# A nanobody against a DUF2017 protein from Cerasicoccus

The target was a DUF2017 domain-containing protein from Cerasicoccus, possibly just one domain of it. The binder was a 119-residue nanobody.

Target sequence: MPKLSIQISPHFLQALMDVVEPIEQRLHLQVAISLDSVPDDDELLLEAWRDSLLEQLREDGEYLIHLLRKMLSEESLTLTDEEAESTLRAASAIRLKIREVFLSRFSEEALERDQVDMARLGPEERKPYLCFMFLARFQEALVAQLMPDFYDFNELFEEDED

Starting nanobody: EVQLVESGGGLVQPGGSLRLSCAASGRTDGIRVMGWFRQAPGQEREFVALIRWSEGITDYSDSAKGRFTISRDNAKNTVYLQMNSLKPEDTGVYFCAALRQVGGIRTYWGQGTQVTVSS

Predicted starting complex, target first:
């Protein structure tokens, strides 16, 4: 079961919530699946996926907000695999929206490679950028625990003990 | 109860290739279909490819046909998307999705992996 050992200050939580909570409240209203290029044989299948995505994102977003608030008072959190996956989906959706709304002047390359200098950020970009980076680190930590094989064998046996 | 984790995204030049992976874990019995979708900022999430798990039957969007190949490894509960001849318009977050049917139907989505095609 994934375990998070991250504790955040009330000041940083409020900065996160200023950006994240408005986005979370509208996630299910702002995401859809295009059916324009769907094969005819699979249209009903893809409609089922579309219908379920919006409900899942609403639930995932609510859980992420809950989890962020728990980080104020708990030094570590243990998540079920389902909770970790829910958190990962919400973080991904919110990061995409942060990029679209607040960070659109930066290339996807610069943002994904962490090549943005804090000094170059305008006043309306700084909180969103910090949230974007925090959520990315959060996702990395969870993925490593859900999928240890992606991170595992060379690190496990990096040195022999004599 | 079903966790989907994508990997394999990255930065690539036009004409290049990437191979995405999606590992399924948890209650994977009853998975009937897995697929890939993608989303660029400000756009709707769009279908890319699917594979029907038991039959191995595949289907593709018009933009993916001829360039992308979906495949599976049943032993690893993993689906792959081989992407060749990549174009800037392929840039986006790529999401794995699964449909599981045990009595009722449940769908599951991964967190996404970023693909950037840039010269």
């Amino acid at each position: 079961m994934p375990k998070l050992s991250i504790q955040i200050s009330p000041h940083f939580l409020q900065a996160l919530m200023d950006v994240v909570e408005p986005i979370e409240q509208r996630l299910h209203l702002q995401v859809a699946i295009s059916l324009d290029s769907v094969p005819d044989d699979d249209e009903l299948l893809l409609e089922a996926w579309r219908d379920s995505l919006l409900e899942q994102l609403r639930e995932d977003g609510e859980y992420l907000i809950h989890l962020l608030r728990k980080m104020l008072s708990e030094e570590s959190l243990t998540l079920t695999d389902e909770e970790a996956e829910s958190t990962l989906r919400a973080a991904s959706a919110i990061r995409l929206k942060i990029r679209e709304v607040f960070l659109s002047r930066f290339s996807e390359e610069a943002l994904e490679r962490d090549q943005v200098d804090m000094a170059r950020l305008g006043p309306e970009e700084r909180k969103p950028y910090l949230c974007f980076m925090f959520l990315a680190r959060f996702q990395e930590a969870l993925v490593a625990q859900l999928m240890p094989d992606f991170y595992d064998f060379n690190e496990l046996f990096e040195e022999d003990e004599d | 109860e079903v966790q989907l984790v994508e990997s394999g995204g990255g930065l690539v030049q036009p004409g290049g290739s990437l191979r995405l992976s999606c590992a399924a874990s948890g209650r994977t019995d009853g998975i009937r279909v897995m697929g890939w979708f993608r989303q660029a900022p400000g756009q709707e999430r769009e279908f890319v490819a699917l594979i029907r798990w038991s039959e191995g039957i595949t289907d593709y969007s018009d933009s993916a046909k001829g360039r992308f190949t979906i495949s599976r490894d049943n032993a690893k509960n993993t689906v792959y998307l081989q992407m060749n001849s990549l174009k800037p318009e392929d840039t986006g977050v790529y999401f794995c999705a699964a449909l599981r049917q045990v009595g009722g139907i449940r769908t599951y989505w991964g967190q996404g992996t970023q693909v950037t095609v840039s010269s």

The site was mostly helical. One target helix presented Leu45, Trp49, Ser52 and Leu53, beside an acidic loop running from around Ala32 to Asp42. The nanobody met this surface with its three variable loops (CDR1, CDR2 and CDR3) and its framework, which also reached neighbouring helices. Residues are numbered sequentially along each chain, without an antibody numbering scheme.

All structures and binding outcomes here were computed, and none has experimental support. Each round made its substitutions in the best design so far.

## CDR1 and the target's Trp49

Round 1 changed glycine 35 to arginine, serine 54 to alanine and tyrosine 108 to threonine. The variant was dropped, with much worse predicted binding. The binder's Gly35 had only grazed the target's Trp49, its Tyr108 had brushed the target's Gln56, and its Ser54 had no steady partner. The variant could not be placed reliably on the target. Arginine needs far more room than glycine, so crowding was one possible cause.

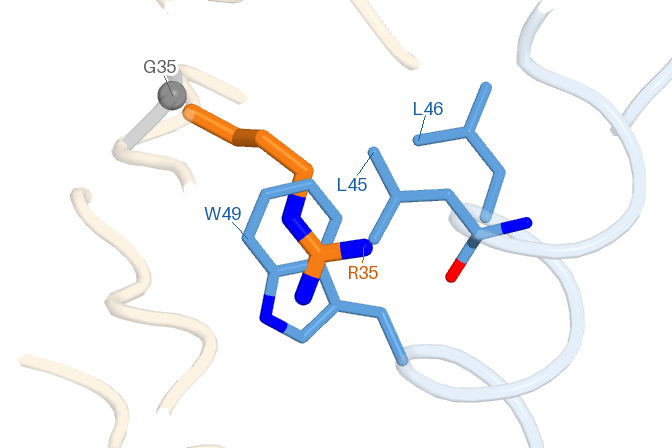
Glycine 35 to arginine, overlaid on the earlier pose, with the old side chain gray, the new one orange and the target's Leu45, Leu46 and Trp49 blue. Dashes in these pictures mark polar contacts in a single prediction; the description keeps to bonds found in a majority of the models.

Round 2 changed valine 33 to alanine and glutamine 101 to leucine. This variant was predicted to engage the target less strongly than the starting design, and its position was uncertain. The binder's Val33 had rested against the target's Leu45 and Trp49, while its Gln101 made no lasting contact. Alanine may have given up hydrophobic packing with nothing to compensate, though the leucine could also have contributed.

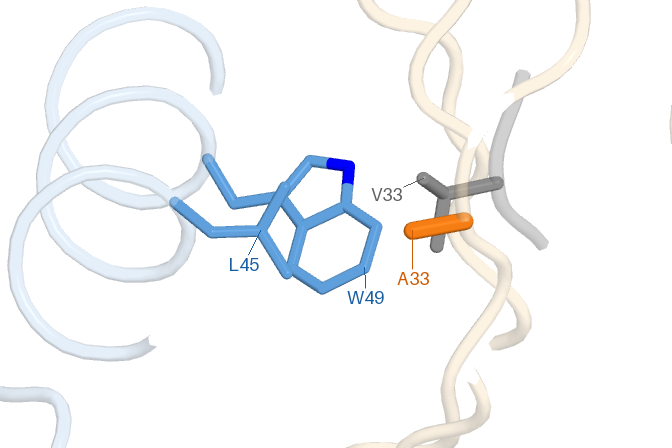
Valine 33 to alanine, with the target's Leu45 and Trp49.

Round 3 combined arginine 32 to lysine with glycine 35 to arginine. Predicted binding fell far short of the starting design's, and no dependable arrangement emerged. The binder's Arg32 had no stable contact, and lysine preserved its charge. Suspicion therefore fell on the large side chain at binder position 35, introduced again beside the target's Trp49 and close to the binder's own Val33.

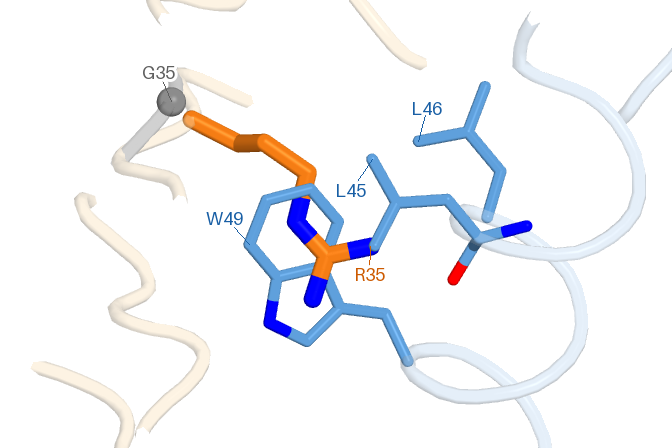
Glycine 35 to arginine, overlaid on the earlier pose near the target's Leu45, Leu46 and Trp49.

Round 4 paired valine 33 to serine with glycine 35 to arginine. Predicted binding went up sharply, and this became the best design so far. The binder's Ser33 gave up the valine's contacts with the target's Leu45 and Trp49. Its Arg35, however, lay against Trp49 and formed a salt bridge with the target's Asp41. Arginine suits such a spot, since its long chain can cover an aromatic ring while its charged tip reaches an acid.

Elsewhere, the binder's Trp109 gained a hydrogen bond to the target's Ser52. Its Phe37 lost contact with the target's Trp49, and its Gln114 lost a hydrogen bond to the target's Glu108. Both earlier arginine variants had kept Val33, so the smaller serine may have made room, although those variants carried other substitutions too.

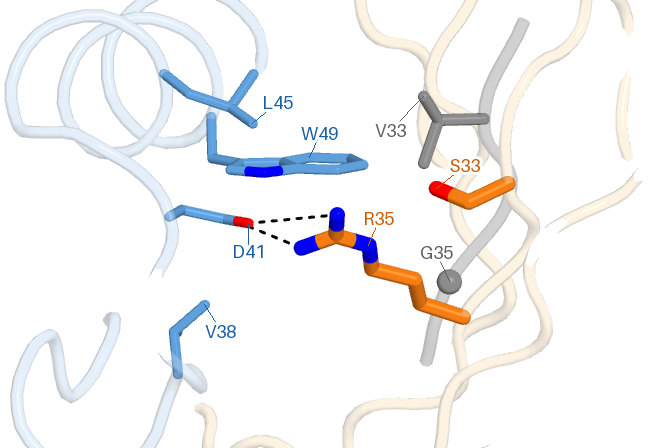
Glycine 35 to arginine and valine 33 to serine, with the target's Val38, Asp41, Leu45 and Trp49.

## CDR3 along the helix

Round 5, built on the design with Ser33 and Arg35, changed leucine 99 to tryptophan and isoleucine 105 to phenylalanine. It was set aside, as modelled binding was far weaker. The binder's Leu99 had nestled against the target's Leu45 and Trp49, and its Ile105 had lightly touched Leu45. The variant had no well-defined placement. Both replacements were hydrophobic, but their rigid rings may have been too bulky here.

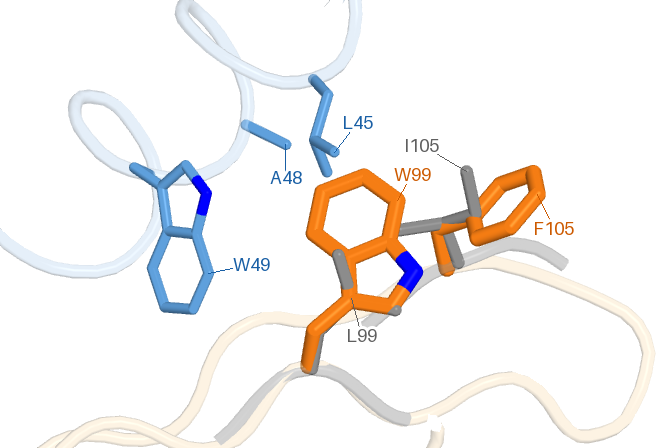
Leucine 99 to tryptophan and isoleucine 105 to phenylalanine, overlaid on the earlier pose near the target's Leu45, Ala48 and Trp49.

Round 6 changed alanine 97 to phenylalanine, isoleucine 105 to tryptophan and threonine 107 to asparagine. The variant was expected to engage the target much less strongly than the best design so far. The binder's Ala97 and Thr107 had both touched the target's Trp49, and Thr107 had hydrogen-bonded to the target's Ser52 and Ala48 backbone. Added bulk, including at the lightly engaged binder position 105, or altered hydrogen bonding could explain why no clear complex emerged.

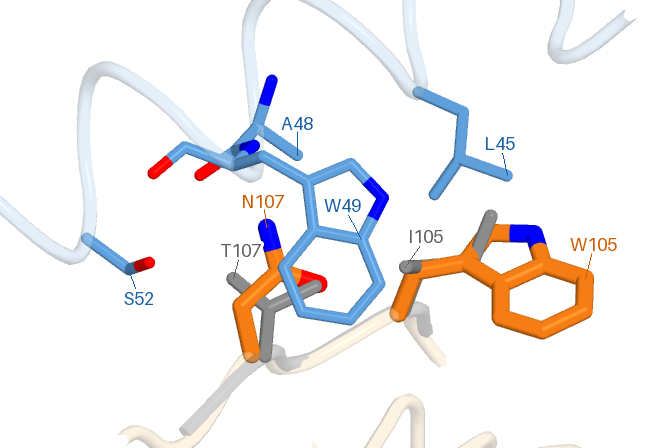
Threonine 107 to asparagine and isoleucine 105 to tryptophan, overlaid on the earlier pose near the target's Leu45, Ala48, Trp49 and Ser52.

## The acidic loop and the adjoining helix

Round 7 changed arginine 35 to glutamine and leucine 50 to tyrosine. In prediction, the variant badly underperformed the best design so far and found no settled position. Glutamine is neutral, so it could not reproduce the salt bridge from the binder's Arg35 to the target's Asp41. Tyrosine also added a ring where the binder's Leu50 had just reached the target's Pro39.

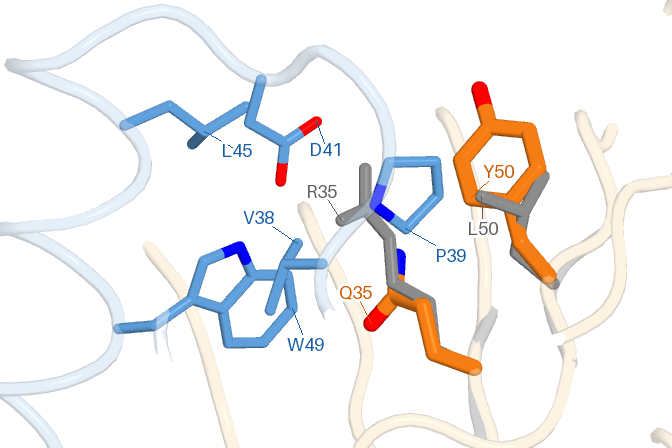
Arginine 35 to glutamine and leucine 50 to tyrosine, overlaid on the earlier pose near the target's Pro39, Asp41 and Trp49.

Round 8 changed alanine 98 to proline and threonine 107 to serine. Computed binding went down steeply, leaving the placement unresolved. Serine kept the hydroxyl of the binder's Thr107 but lacked its methyl group, which may have helped it pack against the target's Trp49. The binder's Ala98 had only skimmed that ring, but proline removes a backbone hydrogen-bond donor and could have distorted the base of CDR3.

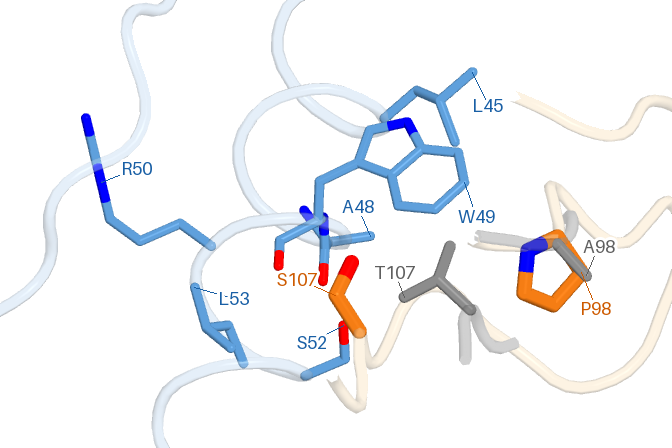
Threonine 107 to serine and alanine 98 to proline, overlaid on the earlier pose near the target's Ala48, Trp49 and Ser52.

Round 9 changed leucine 99 to proline and threonine 107 to asparagine. This variant was discarded, with far poorer predicted binding and no trustworthy structure for the complex. Both of the replaced binder residues had touched the target's Trp49. Proline probably could not fill leucine's place, and asparagine, though polar, may not have matched the geometry of threonine's hydrogen bonds.

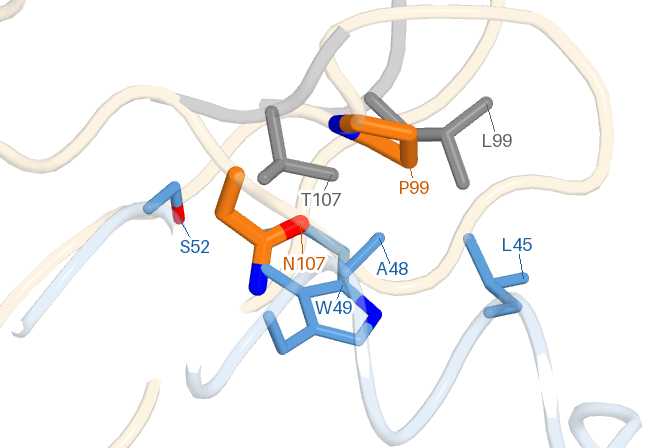
Threonine 107 to asparagine and leucine 99 to proline, overlaid on the earlier pose near the target's Leu45, Trp49 and Ser52.

## The rim and the Trp49 patch

Round 10 changed arginine 32 to lysine, arginine 52 to glutamine and tyrosine 108 to threonine. The variant was predicted to engage the target more strongly than the round 4 design, and it became the best design so far. Binder positions 32 and 52 had no steady contact before or after. The binder's Tyr108 had grazed the target's Trp49, while Thr108 lightly touched Trp49, Ser52 and Gln56. These faint contacts did not explain the gain, and no single substitution could be credited.

In this design, the binder's Arg35 paired with the target's Asp40 instead of Asp41. The lysine and threonine had also appeared in rounds 3 and 1 respectively, a reminder that a poor variant does not rule out each of its substitutions.

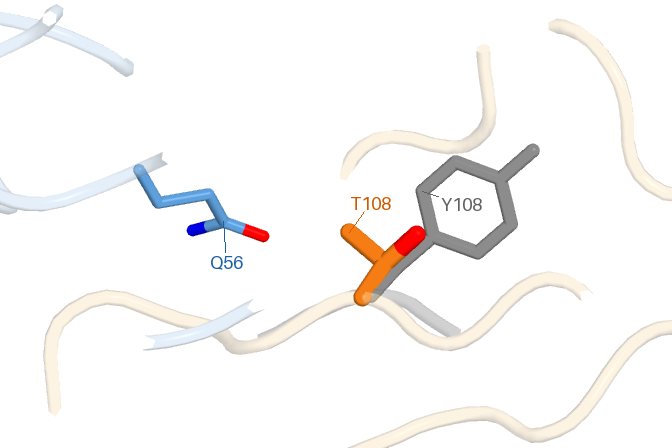
Tyrosine 108 to threonine, with the target's Gln56.

Round 11 reversed two substitutions in that design, changing arginine 35 to glycine and threonine 108 to tyrosine. Modelled binding fell well below that of the best design so far, with no reliable placement. Glycine had no side chain to bridge to the target's Asp40 or cover its Trp49. The binder's Tyr108 had been tolerated in round 4, so losing the arginine was the likelier cause.

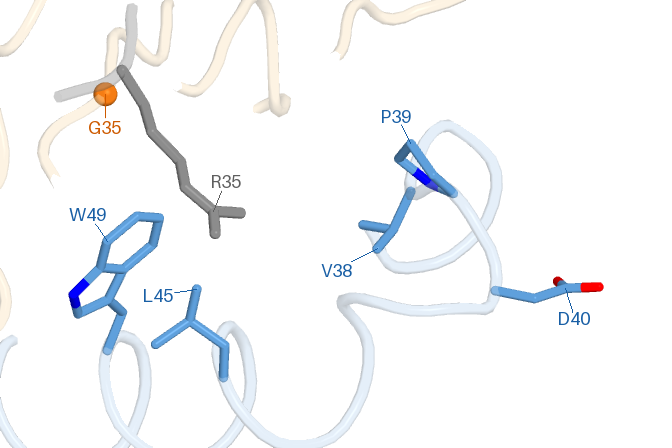
Arginine 35 to glycine, with the target's Pro39, Asp40 and Trp49.

Round 12 changed aspartate 59 to isoleucine, alanine 98 to methionine and leucine 99 to tryptophan. Expected binding dropped heavily, and the variant's position was unclear. The binder's Asp59 had been in marginal contact with the target's Pro39, as had its Ala98 with the target's Trp49. As in round 5, tryptophan may have overfilled the space between the binder and the target's Leu45 and Trp49.

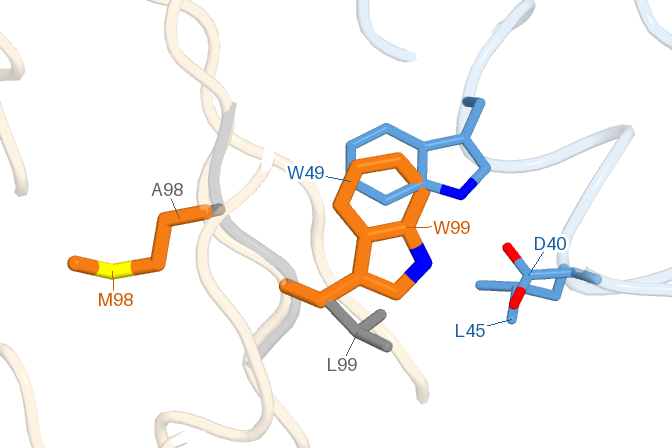
Leucine 99 to tryptophan and alanine 98 to methionine, overlaid on the earlier pose near the target's Asp40, Leu45 and Trp49.

Round 13 changed arginine 35 to phenylalanine, threonine 107 to valine and threonine 108 to tyrosine. The variant was rejected, with much weaker predicted binding and no convincing fit. Phenylalanine could not form a salt bridge with the target's Asp40. Valine resembles threonine in shape but lacks the hydroxyl for hydrogen bonding to the target's helix. Either loss may have mattered more than the light contacts at binder position 108.

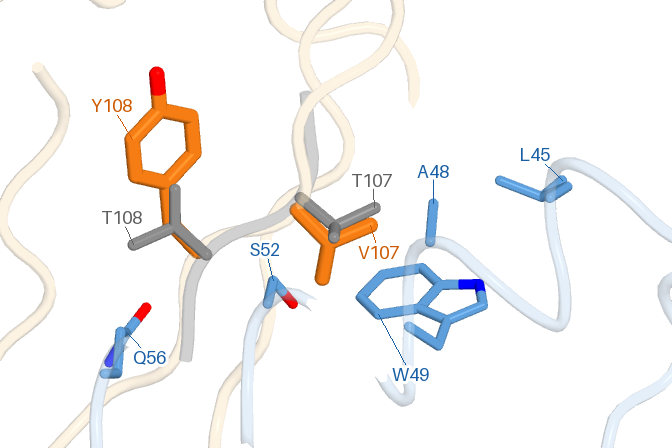
Threonine 107 to valine and threonine 108 to tyrosine, overlaid on the earlier pose near the target's Ala48, Trp49, Ser52 and Gln56.

## CDR2 and the base of CDR3

Round 14 changed aspartate 59 to serine, alanine 97 to leucine and threonine 108 to asparagine. The variant was computed to engage the target far less strongly than the best design so far, and could not be positioned with confidence. Binder positions 59 and 108 had made only glancing contacts, whereas its Ala97 had sat against the target's Trp49. Leucine, like phenylalanine in round 6, may have been too large there.

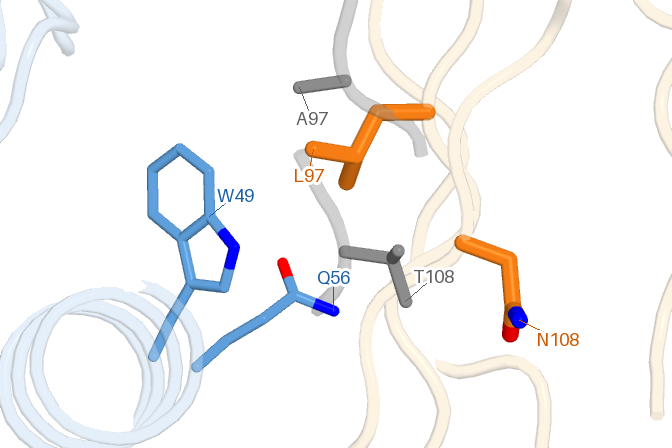
Alanine 97 to leucine and threonine 108 to asparagine, with the target's Trp49 and Gln56.

Round 15 changed aspartate 59 to asparagine and leucine 99 to phenylalanine. Its predicted binding trailed the best design so far by a wide margin, without a definite binding arrangement. The first substitution removed a charge at the edge of the target's Pro39. The second put a flat ring where the binder's Leu99 had met the target's Leu45 and Trp49, suggesting again that shape mattered as well as hydrophobicity.

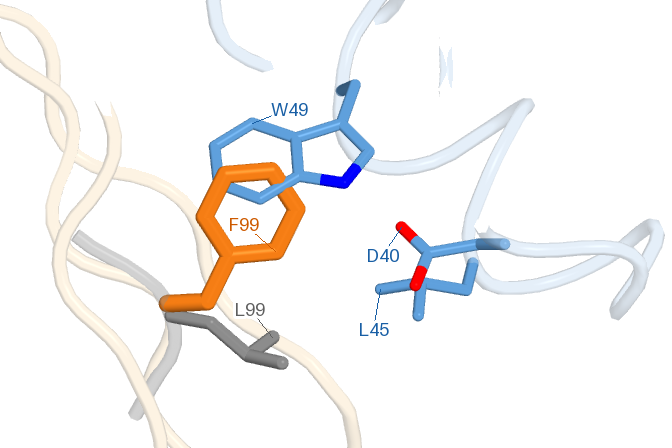
Leucine 99 to phenylalanine, overlaid on the earlier pose near the target's Asp40, Leu45 and Trp49.

Round 16 changed arginine 35 to asparagine, leucine 50 to phenylalanine and aspartate 59 to glycine. Predicted binding went down greatly, and the complex was poorly defined. Asparagine had neither the charge nor the reach with which the binder's Arg35 had met the target's Asp40. The other replaced residues had only brushed the target's Pro39, so the missing salt bridge was a plausible, though unproven, explanation.

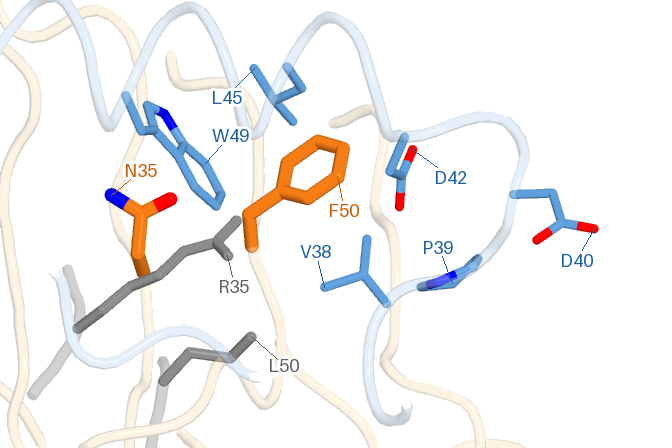
Arginine 35 to asparagine and leucine 50 to phenylalanine, with the target's Pro39, Asp40, Asp42 and Trp49.

Round 17 changed alanine 98 to threonine, leucine 99 to aspartate and threonine 108 to serine. The variant was dropped, with far worse modelled binding and no secure placement. Binder positions 98 and 108 had touched the target only lightly. Aspartate, however, replaced leucine's hydrophobic contact with the target's Leu45 and Trp49 with a negative charge, probably costly to bury so near an acidic loop.

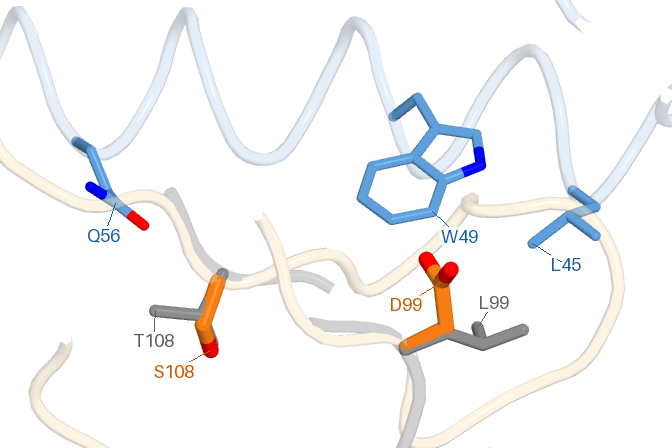
Leucine 99 to aspartate and threonine 108 to serine, overlaid on the earlier pose near the target's Leu45, Trp49 and Gln56.

## The whole interface

The best design overall came from round 10 and carried Lys32, Ser33, Arg35, Gln52 and Thr108. Its interface was confidently modelled, and its predicted binding was far better than the starting nanobody's.

Final nanobody: EVQLVESGGGLVQPGGSLRLSCAASGRTDGIKSMRWFRQAPGQEREFVALIQWSEGITDYSDSAKGRFTISRDNAKNTVYLQMNSLKPEDTGVYFCAALRQVGGIRTTWGQGTQVTVSS

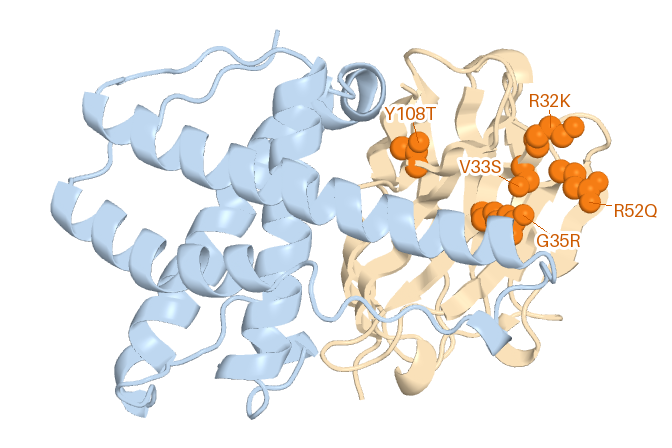
The final complex, with the target pale blue, the binder pale orange and the side chains that differ from the start as orange spheres.

The predictions favored a binder that closely surrounded the target's Trp49. That meant a long, positive arginine at binder position 35, covering the ring and reaching the target's Asp40 or Asp41, accompanied by a small serine at position 33. In CDR3, they favored a small alanine at 97, an aliphatic leucine at 99, and threonine at 107 to combine packing with hydrogen bonds to the target's Ala48 backbone and Ser52.

The framework, never varied, carried much of the remaining interface. The binder's Arg45 made backbone hydrogen bonds with the target's Ala32 and Ser34, and its Phe47 lay along the target's Ser37 to Pro39. Its Trp109 packed against the target's Ile33, Trp49 and Leu53, while its Gln111 met the target's Leu88, Arg89 and Ser92.

The predictions argued against replacing the binder's Arg35 or Thr107, enlarging its Ala97, or putting rings or a negative charge at position 99. Variants with aromatics at binder positions 50 or 105, or with changes at 59 or 98, also fared poorly. Since every round combined substitutions, these preferences remained inferences about individual positions.